A leucine at the start of a helix near the C-terminus marked the centre of this site, offering both an oily side chain and exposed backbone. It belonged to the target, a STAS domain-containing protein from Bacillaceae.

Target sequence: MCPTKFLPQPYFRISTDFAILTVSDRSLEIYEPSGNFLDLVDWESRNKAAQLLAKKDERAEGELIMKTKDSPYALVDVSVVWDKSEGHIICLQKDHRLAELESIVEKHRLRLAETNLELLEKKEQVEKSLNEIKSLSCPFIKLTKGTALVPLFGNLDQKLIQQNEERIMHKAHDGDYEDILFDFNGVGTLTDEGVDAFIMLIKELQIMGISPSIIGIKPNHAFYLNRSPAKLDVPFLNSLSKAFKAIM

Starting minibinder, 94 residues: GAEGEIERVKRELRRLRAIVDRATPEELRRIAEEMVELAREAYRIKQRYGVDLEELMDLMFSLIIAILVQGHGLGVDVYPRMEEAIRFLKKVIN

Modelled complex:
């Protein structure tokens, strides 16, 4: 008669291949009958379990997620000792309140990951919409080979330029443009910060070897620019025929 | 004479300029075709009379810009026709 049958804890005697040879009655109360101990271990814990059971020269302990009759995800403290070719395992299931808390934490972690993914998608959608809106305020239009037209719509402020300068620079570079005509007909008011930002854009274009010019200047624009401390050093063309003659 | 032909072209340019900002995609394509014809007519006037057409050229390029801006806003590709119009106008101003 095997005394291990009556052990008050789940007990398993296993082979070197982890096949279940003997169980206690307590094991049968908690776990479904199985041929191999690893079959009682949750998929995510099986590698850990195999490593734990492979320590045949010493007493080994570890936590495993095991499949019980009451829960497929029970947290269990497992102890193993080997006597030659036979392993002796005791399983102690942790407090189920701890298991419930761990489940709640995992659920929140998954929800957080889903929310972060949704947030990323929303951010990309907003960026796309903003780029579309920005391109409407300063469209970059091919006028002829080597010459682009950039009408400005709205007030000439720092925001208008900052929102569009990278796109303008990129398109100017990509298209090998030699001349860019900035059309001020759609420009409302000017600010000092806007003029300064525009001057910086002009200088960057000139460094690229591009010749910027301004068309469509209105009297109020000219008056403001004359009083401005910063000076635009580019051609102001008040005749379109002269502008086209200059770029041909 | 030259003055009559120039004024006829100016009248057509002003008509097109008045409607281009409200043009539908179909109307804009038609306006772009008319622009090419007006540019060709400007070249013909220059060849026949050899007169200074600076004011007419300013009206021409103003309409070309308006067509290109409207085409950009509507997603209508008017560039090939505007390039063709510009080729004729280059011959006028050179």
């Amino acid at each position: 008669m095997c005394p291990t049958k009556f052990l008050p804890q789940p007990y398993f005697r296993i082979s070197t291949d982890f096949a279940i040879l003997t169980v206690s009655d307590r094991s049968l109360e908690i776990y479904e009958p199985s041929g191999n101990f690893l079959d009682l271990v949750d998929w995510e814990s099986r590698n850990k379990a195999a490593q734990l059971l492979a320590k045949k020269d010493e007493r080994a302990e570890g936590e495993l997620i095991m499949k019980t009759k009451d829960s497929p995800y029970a947290l269990v403290d497992v102890s193993v000792v080997w006597d030659k070719s036979e392993g002796h395992i005791i399983c102690l299931q942790k407090d189920h309140r701890l298991a419930e808390l761990e489940s709640i934490v995992e659920k929140h972690r998954l929800r957080l990951a889903e929310t972060n993914l949704e947030l990323l998608e929303k951010k990309e959608q907003v960026e796309k919409s903003l780029n579309e809106i920005k391109s409407l305020s300063c469209p970059f239009i091919k006028l002829t080979k080597g010459t682009a037209l950039v009408p400005l719509f709205g007030n000439l402020d720092q925001k208008l330029i900052q929102q569009n300068e990278e796109r303008i620079m990129h398109k100017a570079h990509d298209g090998d443009y030699e001349d860019i005509l900035f059309d001020f007909n759609g420009v409302g008011t000017l600010t000092d910060e806007g003029v300064d930002a525009f001057i910086m854009l002009i200088k960057e274009l000139q460094i690229m070897g591009i010749s910027p010019s301004i068309i469509g200047i209105k009297p109020n624009h000219a008056f403001y620019l004359n009083r401005s401390p910063a000076k635009l050093d580019v051609p102001f063309l008040n005749s379109l025929s002269k502008a086209f003659k200059a770029i041909m | 004479g030259a003055e009559g032909e120039i004024e006829r072209v100016k009248r057509e340019l002003r008509r097109l300029r008045a409607i281009v900002d409200r043009a539908t995609p179909e109307e804009l394509r038609r306006i772009a075709e008319e622009m090419v014809e007006l540019a060709r007519e400007a070249y013909r006037i220059k060849q026949r009379y050899g007169v200074d057409l600076e004011e007419l050229m300013d009206l021409m390029f103003s309409l070309i810009i308006a067509i290109l801006v409207q085409g950009h806003g509507l997603g209508v590709d008017v560039y090939p026709r505007m390039e063709e119009a510009i080729r004729f106008l280059k011959k006028v101003i050179n």

All structures and changes in binding described here were computed, and none was measured.

That leucine, Leu240, lay against the binder's third helix, which also ran across target Ile141, Leu149 and Phe153. The binder's fourth helix reached target Lys142, Lys245 and Met248. Each candidate carried one edit to the template, meaning the best design up to that point.

## Candidate 1: Y79K

Y79K, in the fourth helix, was predicted to be damaging. The tyrosine had rested against target Lys142, whereas the lysine variant could not be placed reliably. Losing the ring and putting two positive charges close together may both have hurt. The starting design remained the template.

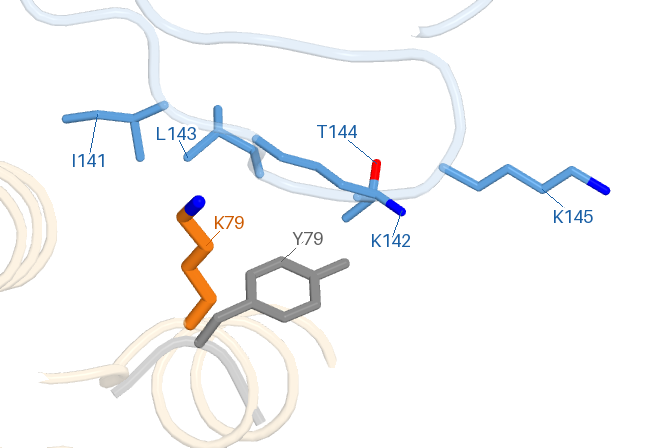
Y79K, with the old side chain in gray, the new one in orange and target residues Ile141 to Lys145 in blue. These views use one predicted model apiece and draw its polar contacts as dashes; the discussion ignores those that don't recur across predictions.

## Candidate 2: F61I

With F61I, the design was much less likely to bind, by the model. From the third helix, Phe61 had covered target Leu240, Ser241 and Phe244. No trustworthy complex emerged with isoleucine, whose branch close to the backbone may have fitted poorly where a flat ring had lain.

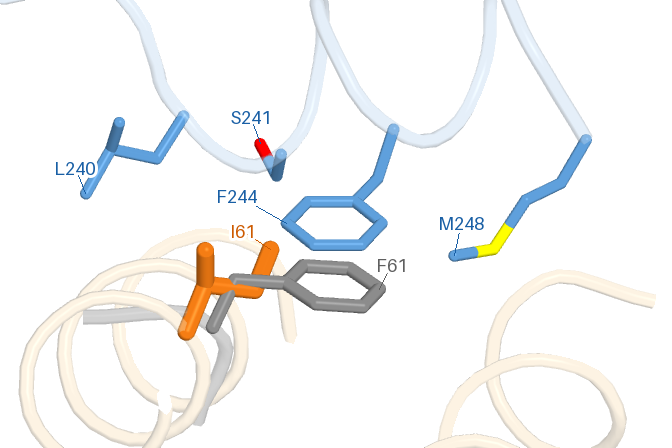
F61I beside target Leu240, Ser241, Phe244 and Met248.

## Candidate 3: H72Y

The model rated H72Y as less likely to bind. His72, late in the third helix, had leaned on target Pro139 and Ile141. Tyrosine may have been too long for that spot, although the variant's placement was too uncertain to show it.

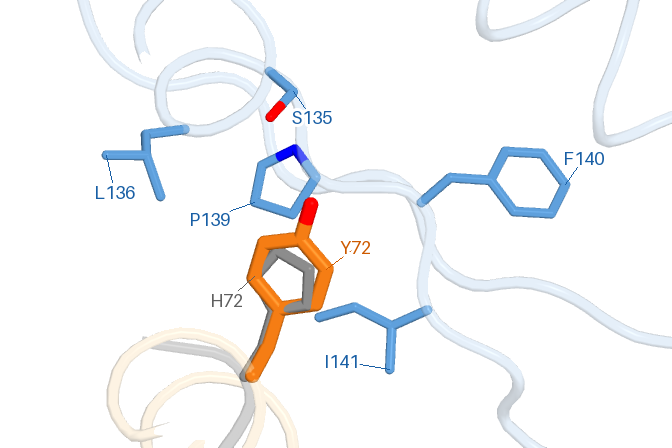
H72Y with nearby target residues, including Pro139, Phe140 and Ile141.

## Candidate 4: I65M

I65M was predicted to be severely damaging. Ile65 had sat midway along the third helix against target Leu149 and Leu240, and methionine gave no dependable binding arrangement. Both residues are hydrophobic, so isoleucine's compact, less flexible shape was probably what suited the two leucines.

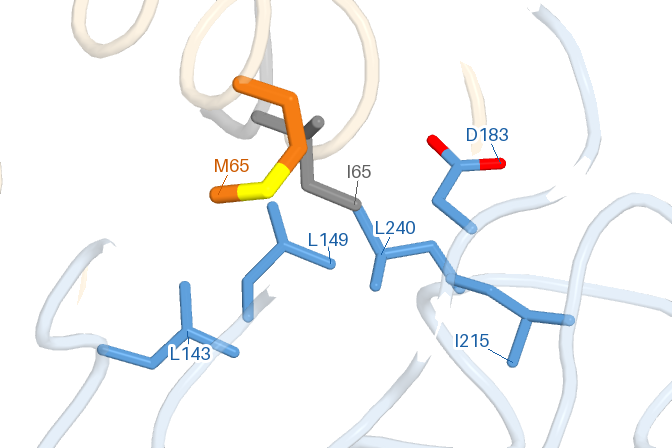
I65M among target Leu143, Leu149, Asp183, Ile215 and Leu240.

## Candidate 5: Y79L

Y79L left the design far less likely to bind, by the model. The tyrosine's contact with target Lys142 gave way to an uncertain complex. Since neutral leucine fared badly too, charge repulsion could not explain both edits here, and the loss of tyrosine's ring or hydroxyl seemed the likelier common cause.

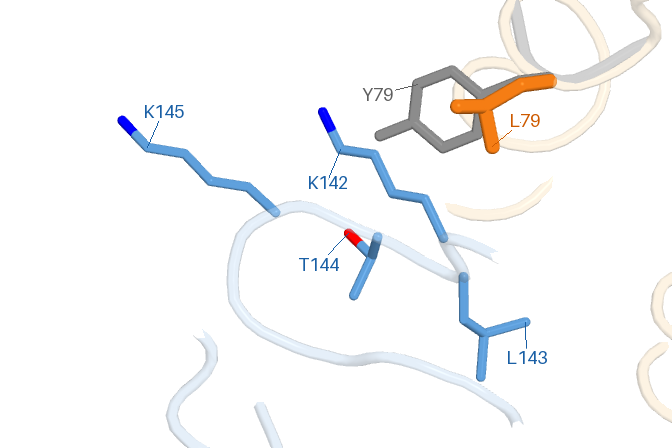
Y79L laid onto the template's pose, near target Lys142 to Lys145.

## Candidate 6: F61A

F61A was predicted to be tolerated, with no clear change. Alanine still touched target Leu240 and Phe244 but lost Ser241. Meanwhile, binder Ile86 picked up target Leu143, and binder Leu89 met Phe244, which may have compensated for the missing ring. That suggested isoleucine's trouble at this position had been its shape. The template kept Phe61.

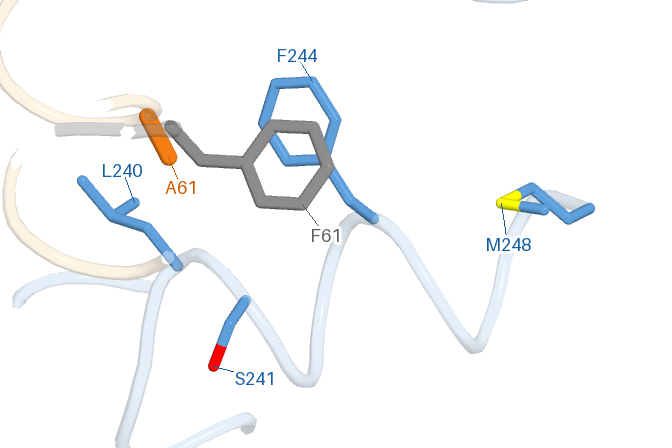
F61A facing target Leu240, Ser241, Phe244 and Met248.

## Candidate 7: D58H

The prediction for D58H was strongly damaging. Asp58, in the third helix, had formed hydrogen bonds with target Ser239 and Ser241 and with the backbone of Leu240 and Ser241. A carboxylate suits the start of a helix, where backbone NH groups lack partners. Histidine, bulkier and mostly neutral, presumably could not fill that role, and no convincing complex resulted.

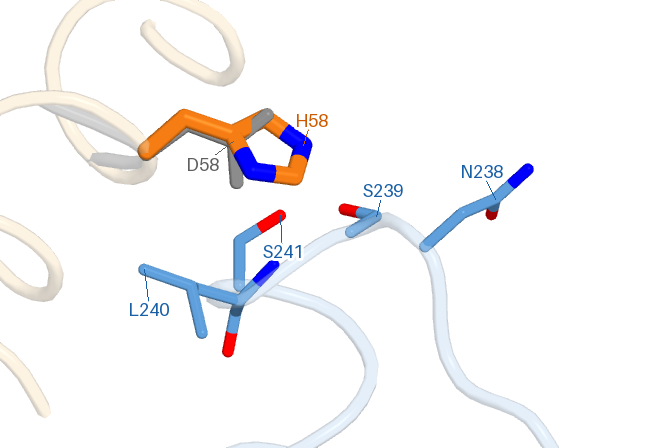
D58H superimposed on the template's pose, beside target Asn238 to Ser241.

## Candidate 8: V69T

By the model, V69T made binding much less likely. Val69, on the third helix, had nestled against target Ile141 and Phe153, while the threonine variant found no reliable position. Threonine is nearly the same shape as valine, so the probable cost was a hydroxyl facing a hydrophobic patch.

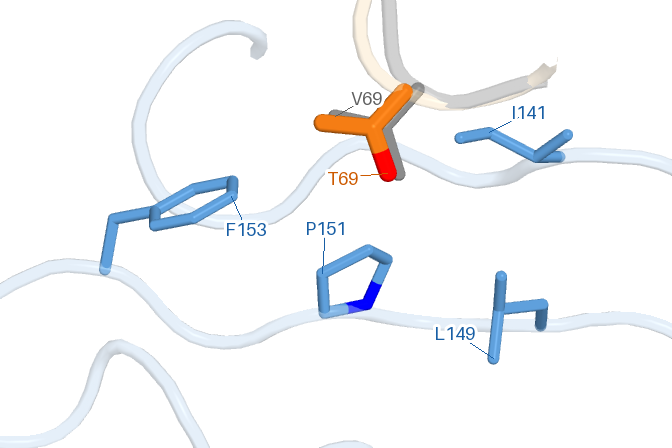
V69T overlaid on the template's pose, with target Ile141, Leu149, Pro151 and Phe153.

## Candidate 9: I86F

I86F left the design about as likely to bind as before, by the model. Ile86, in the fourth helix, had only grazed target Leu143, Phe244 and Met248. Phenylalanine made fuller contact with Leu143, Thr144 and Phe244, but the added packing brought no predicted benefit, and the edit was not kept.

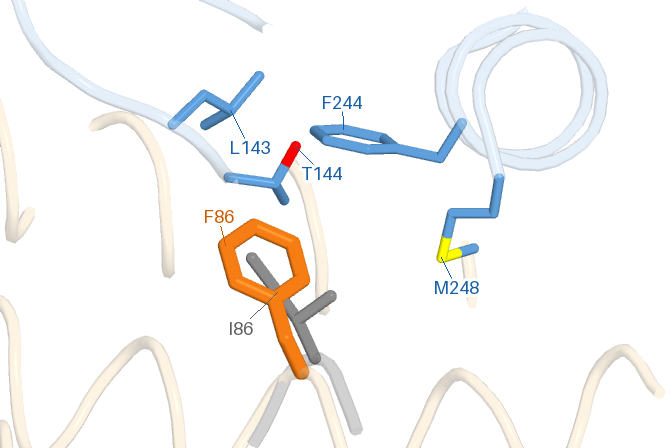
I86F next to target Leu143, Thr144, Phe244 and Met248.

## Candidate 10: M57L

M57L came out as tolerated in the prediction, with little effect either way. Methionine and leucine both just brushed target Ser241, so this third-helix position seemed peripheral. The template was still the starting design.

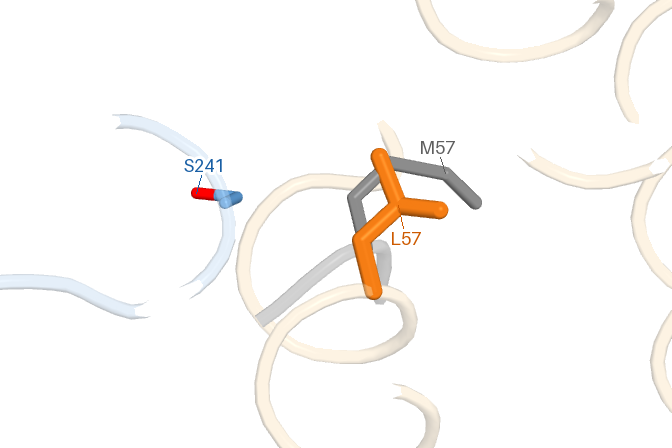
M57L near target Ser241.

## Candidate 11: D58E

D58E was predicted to be highly advantageous. Glutamate kept the hydrogen bonds to target Ser241 and to the backbone of Leu240 and Ser241. It gave up the one to Ser239, but lay against both Ser239 and Leu240.

Elsewhere, binder Ile86 settled onto target Phe244, and binder Ile93 gained a backbone hydrogen bond with Lys245 while easing off Met248. The extra methylene may have let the carboxylate hold its place while the fourth helix seated better. This candidate became the template.

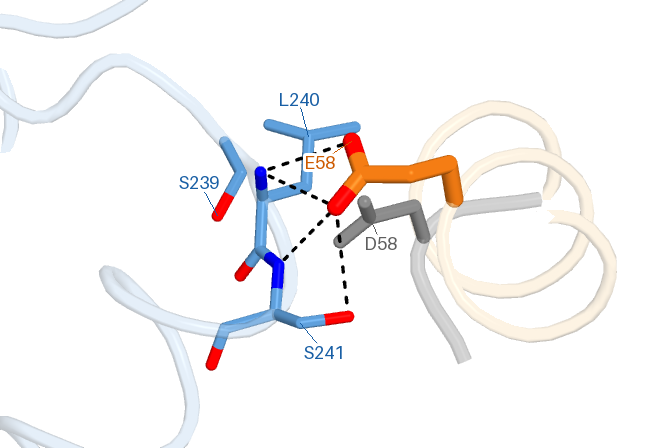
D58E alongside target Ser239, Leu240 and Ser241.

## Candidate 12: K90Y

Added to the Glu58 template, K90Y was predicted to be very damaging. Lys90, in the fourth helix, had lain against target Met248, and the tyrosine variant could not be positioned with confidence. A rigid ring may have fitted badly where a flexible, charged chain had met the target's C-terminus.

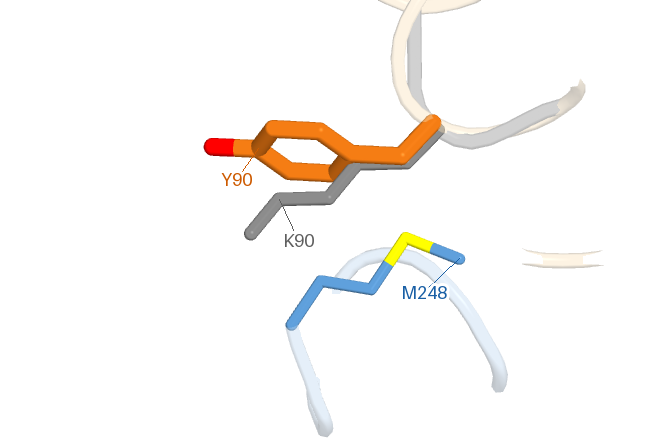
K90Y placed on the template's pose, next to target Met248.

## Candidate 13: V69I

V69I made the design far more likely to bind, by the model. Isoleucine preserved valine's contacts with target Ile141 and Phe153 and also reached Pro151. Together with the threonine result, this suggested a patch that favored nonpolar side chains and had room for one more carbon. The edit joined D58E in the template.

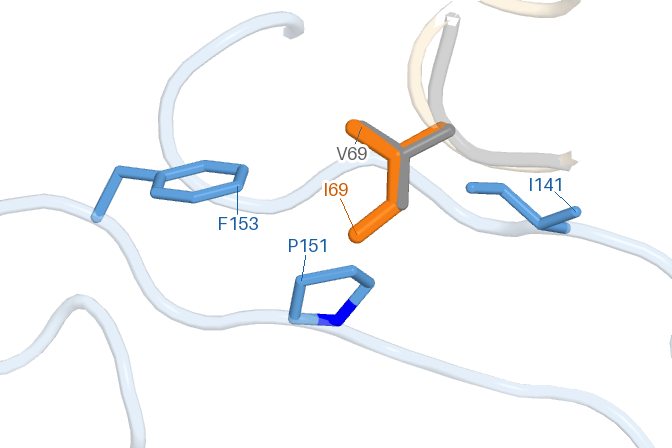
V69I against target Ile141, Pro151 and Phe153.

## Candidate 14: I93T

The model judged I93T much less likely to bind than the updated template. Ile93, at the end of the fourth helix, had pressed on target Phe244 and Lys245, whereas threonine only skimmed Lys245 and Met248. Binder Glu58 gained a hydrogen bond to target Ser239, but that apparently did not offset the lost hydrophobic packing.

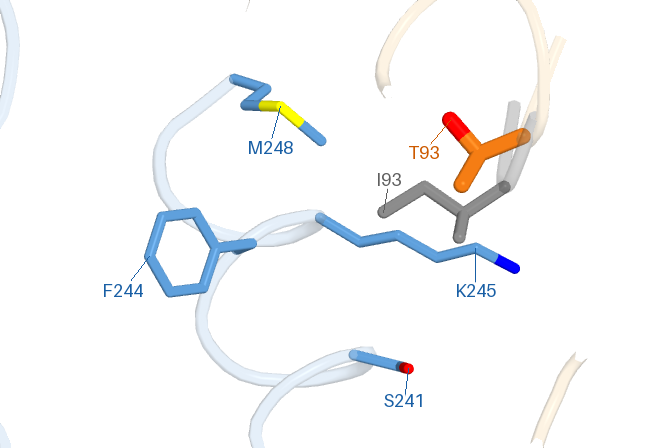
I93T with target Ser241, Phe244, Lys245 and Met248.

## Candidate 15: A42V

A42V was predicted to be tolerated, leaving things essentially unchanged. The position lay in the binder's second helix, and neither alanine nor valine made lasting contact with the target. The edit was not carried forward.

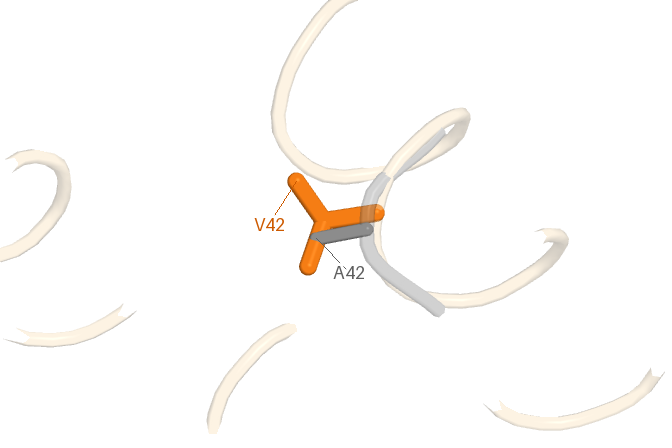
A42V, with no target residue close enough to be drawn.

## What the target favored

The best design overall combined D58E and V69I. It had a confidently predicted interface and was, by the model, far more likely to bind than the start.

Final sequence: GAEGEIERVKRELRRLRAIVDRATPEELRRIAEEMVELAREAYRIKQRYGVDLEELMELMFSLIIAILIQGHGLGVDVYPRMEEAIRFLKKVIN

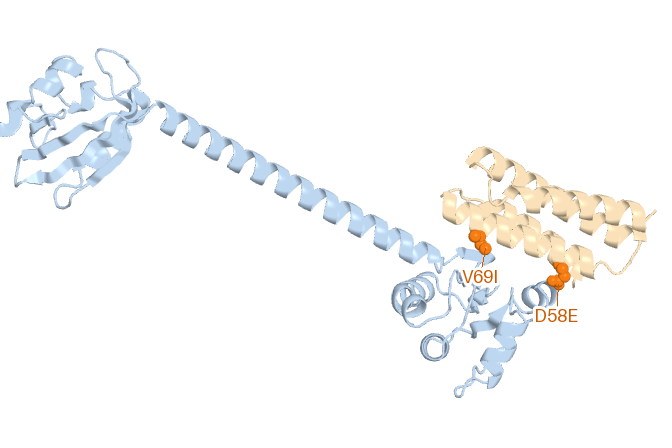
The final complex, with the target in pale blue, the binder in pale orange and the D58E and V69I side chains as orange spheres.

The predictions favored an acidic anchor at binder position 58, aimed at the backbone of target Leu240 and Ser241, with glutamate well ahead of aspartate. Along the same helix they favored branched hydrophobic residues: Ile65 against target Leu149 and Leu240, and Ile69 against Ile141, Pro151 and Phe153. Position 61 accepted phenylalanine or alanine, and histidine was preferred to tyrosine at 72.

On the fourth helix, the model favored keeping Tyr79, Lys90 and Ile93. In the final complex, Tyr79 lay against target Lys142 and Thr144 and hydrogen bonded to the backbone of Lys145. Lys90 bonded to the backbone of target Phe244 and Ile247, while Ile93 covered Phe244 and Lys245. The edits tried at binder positions 42, 57 and 86 made little difference.

The changes to avoid, by these predictions, were polar threonine at 69 or 93, histidine at 58, lysine or leucine at 79, and tyrosine at 72 or 90. Hydrophobic character alone was not enough either, since isoleucine at 61 and methionine at 65 were both strongly disfavored.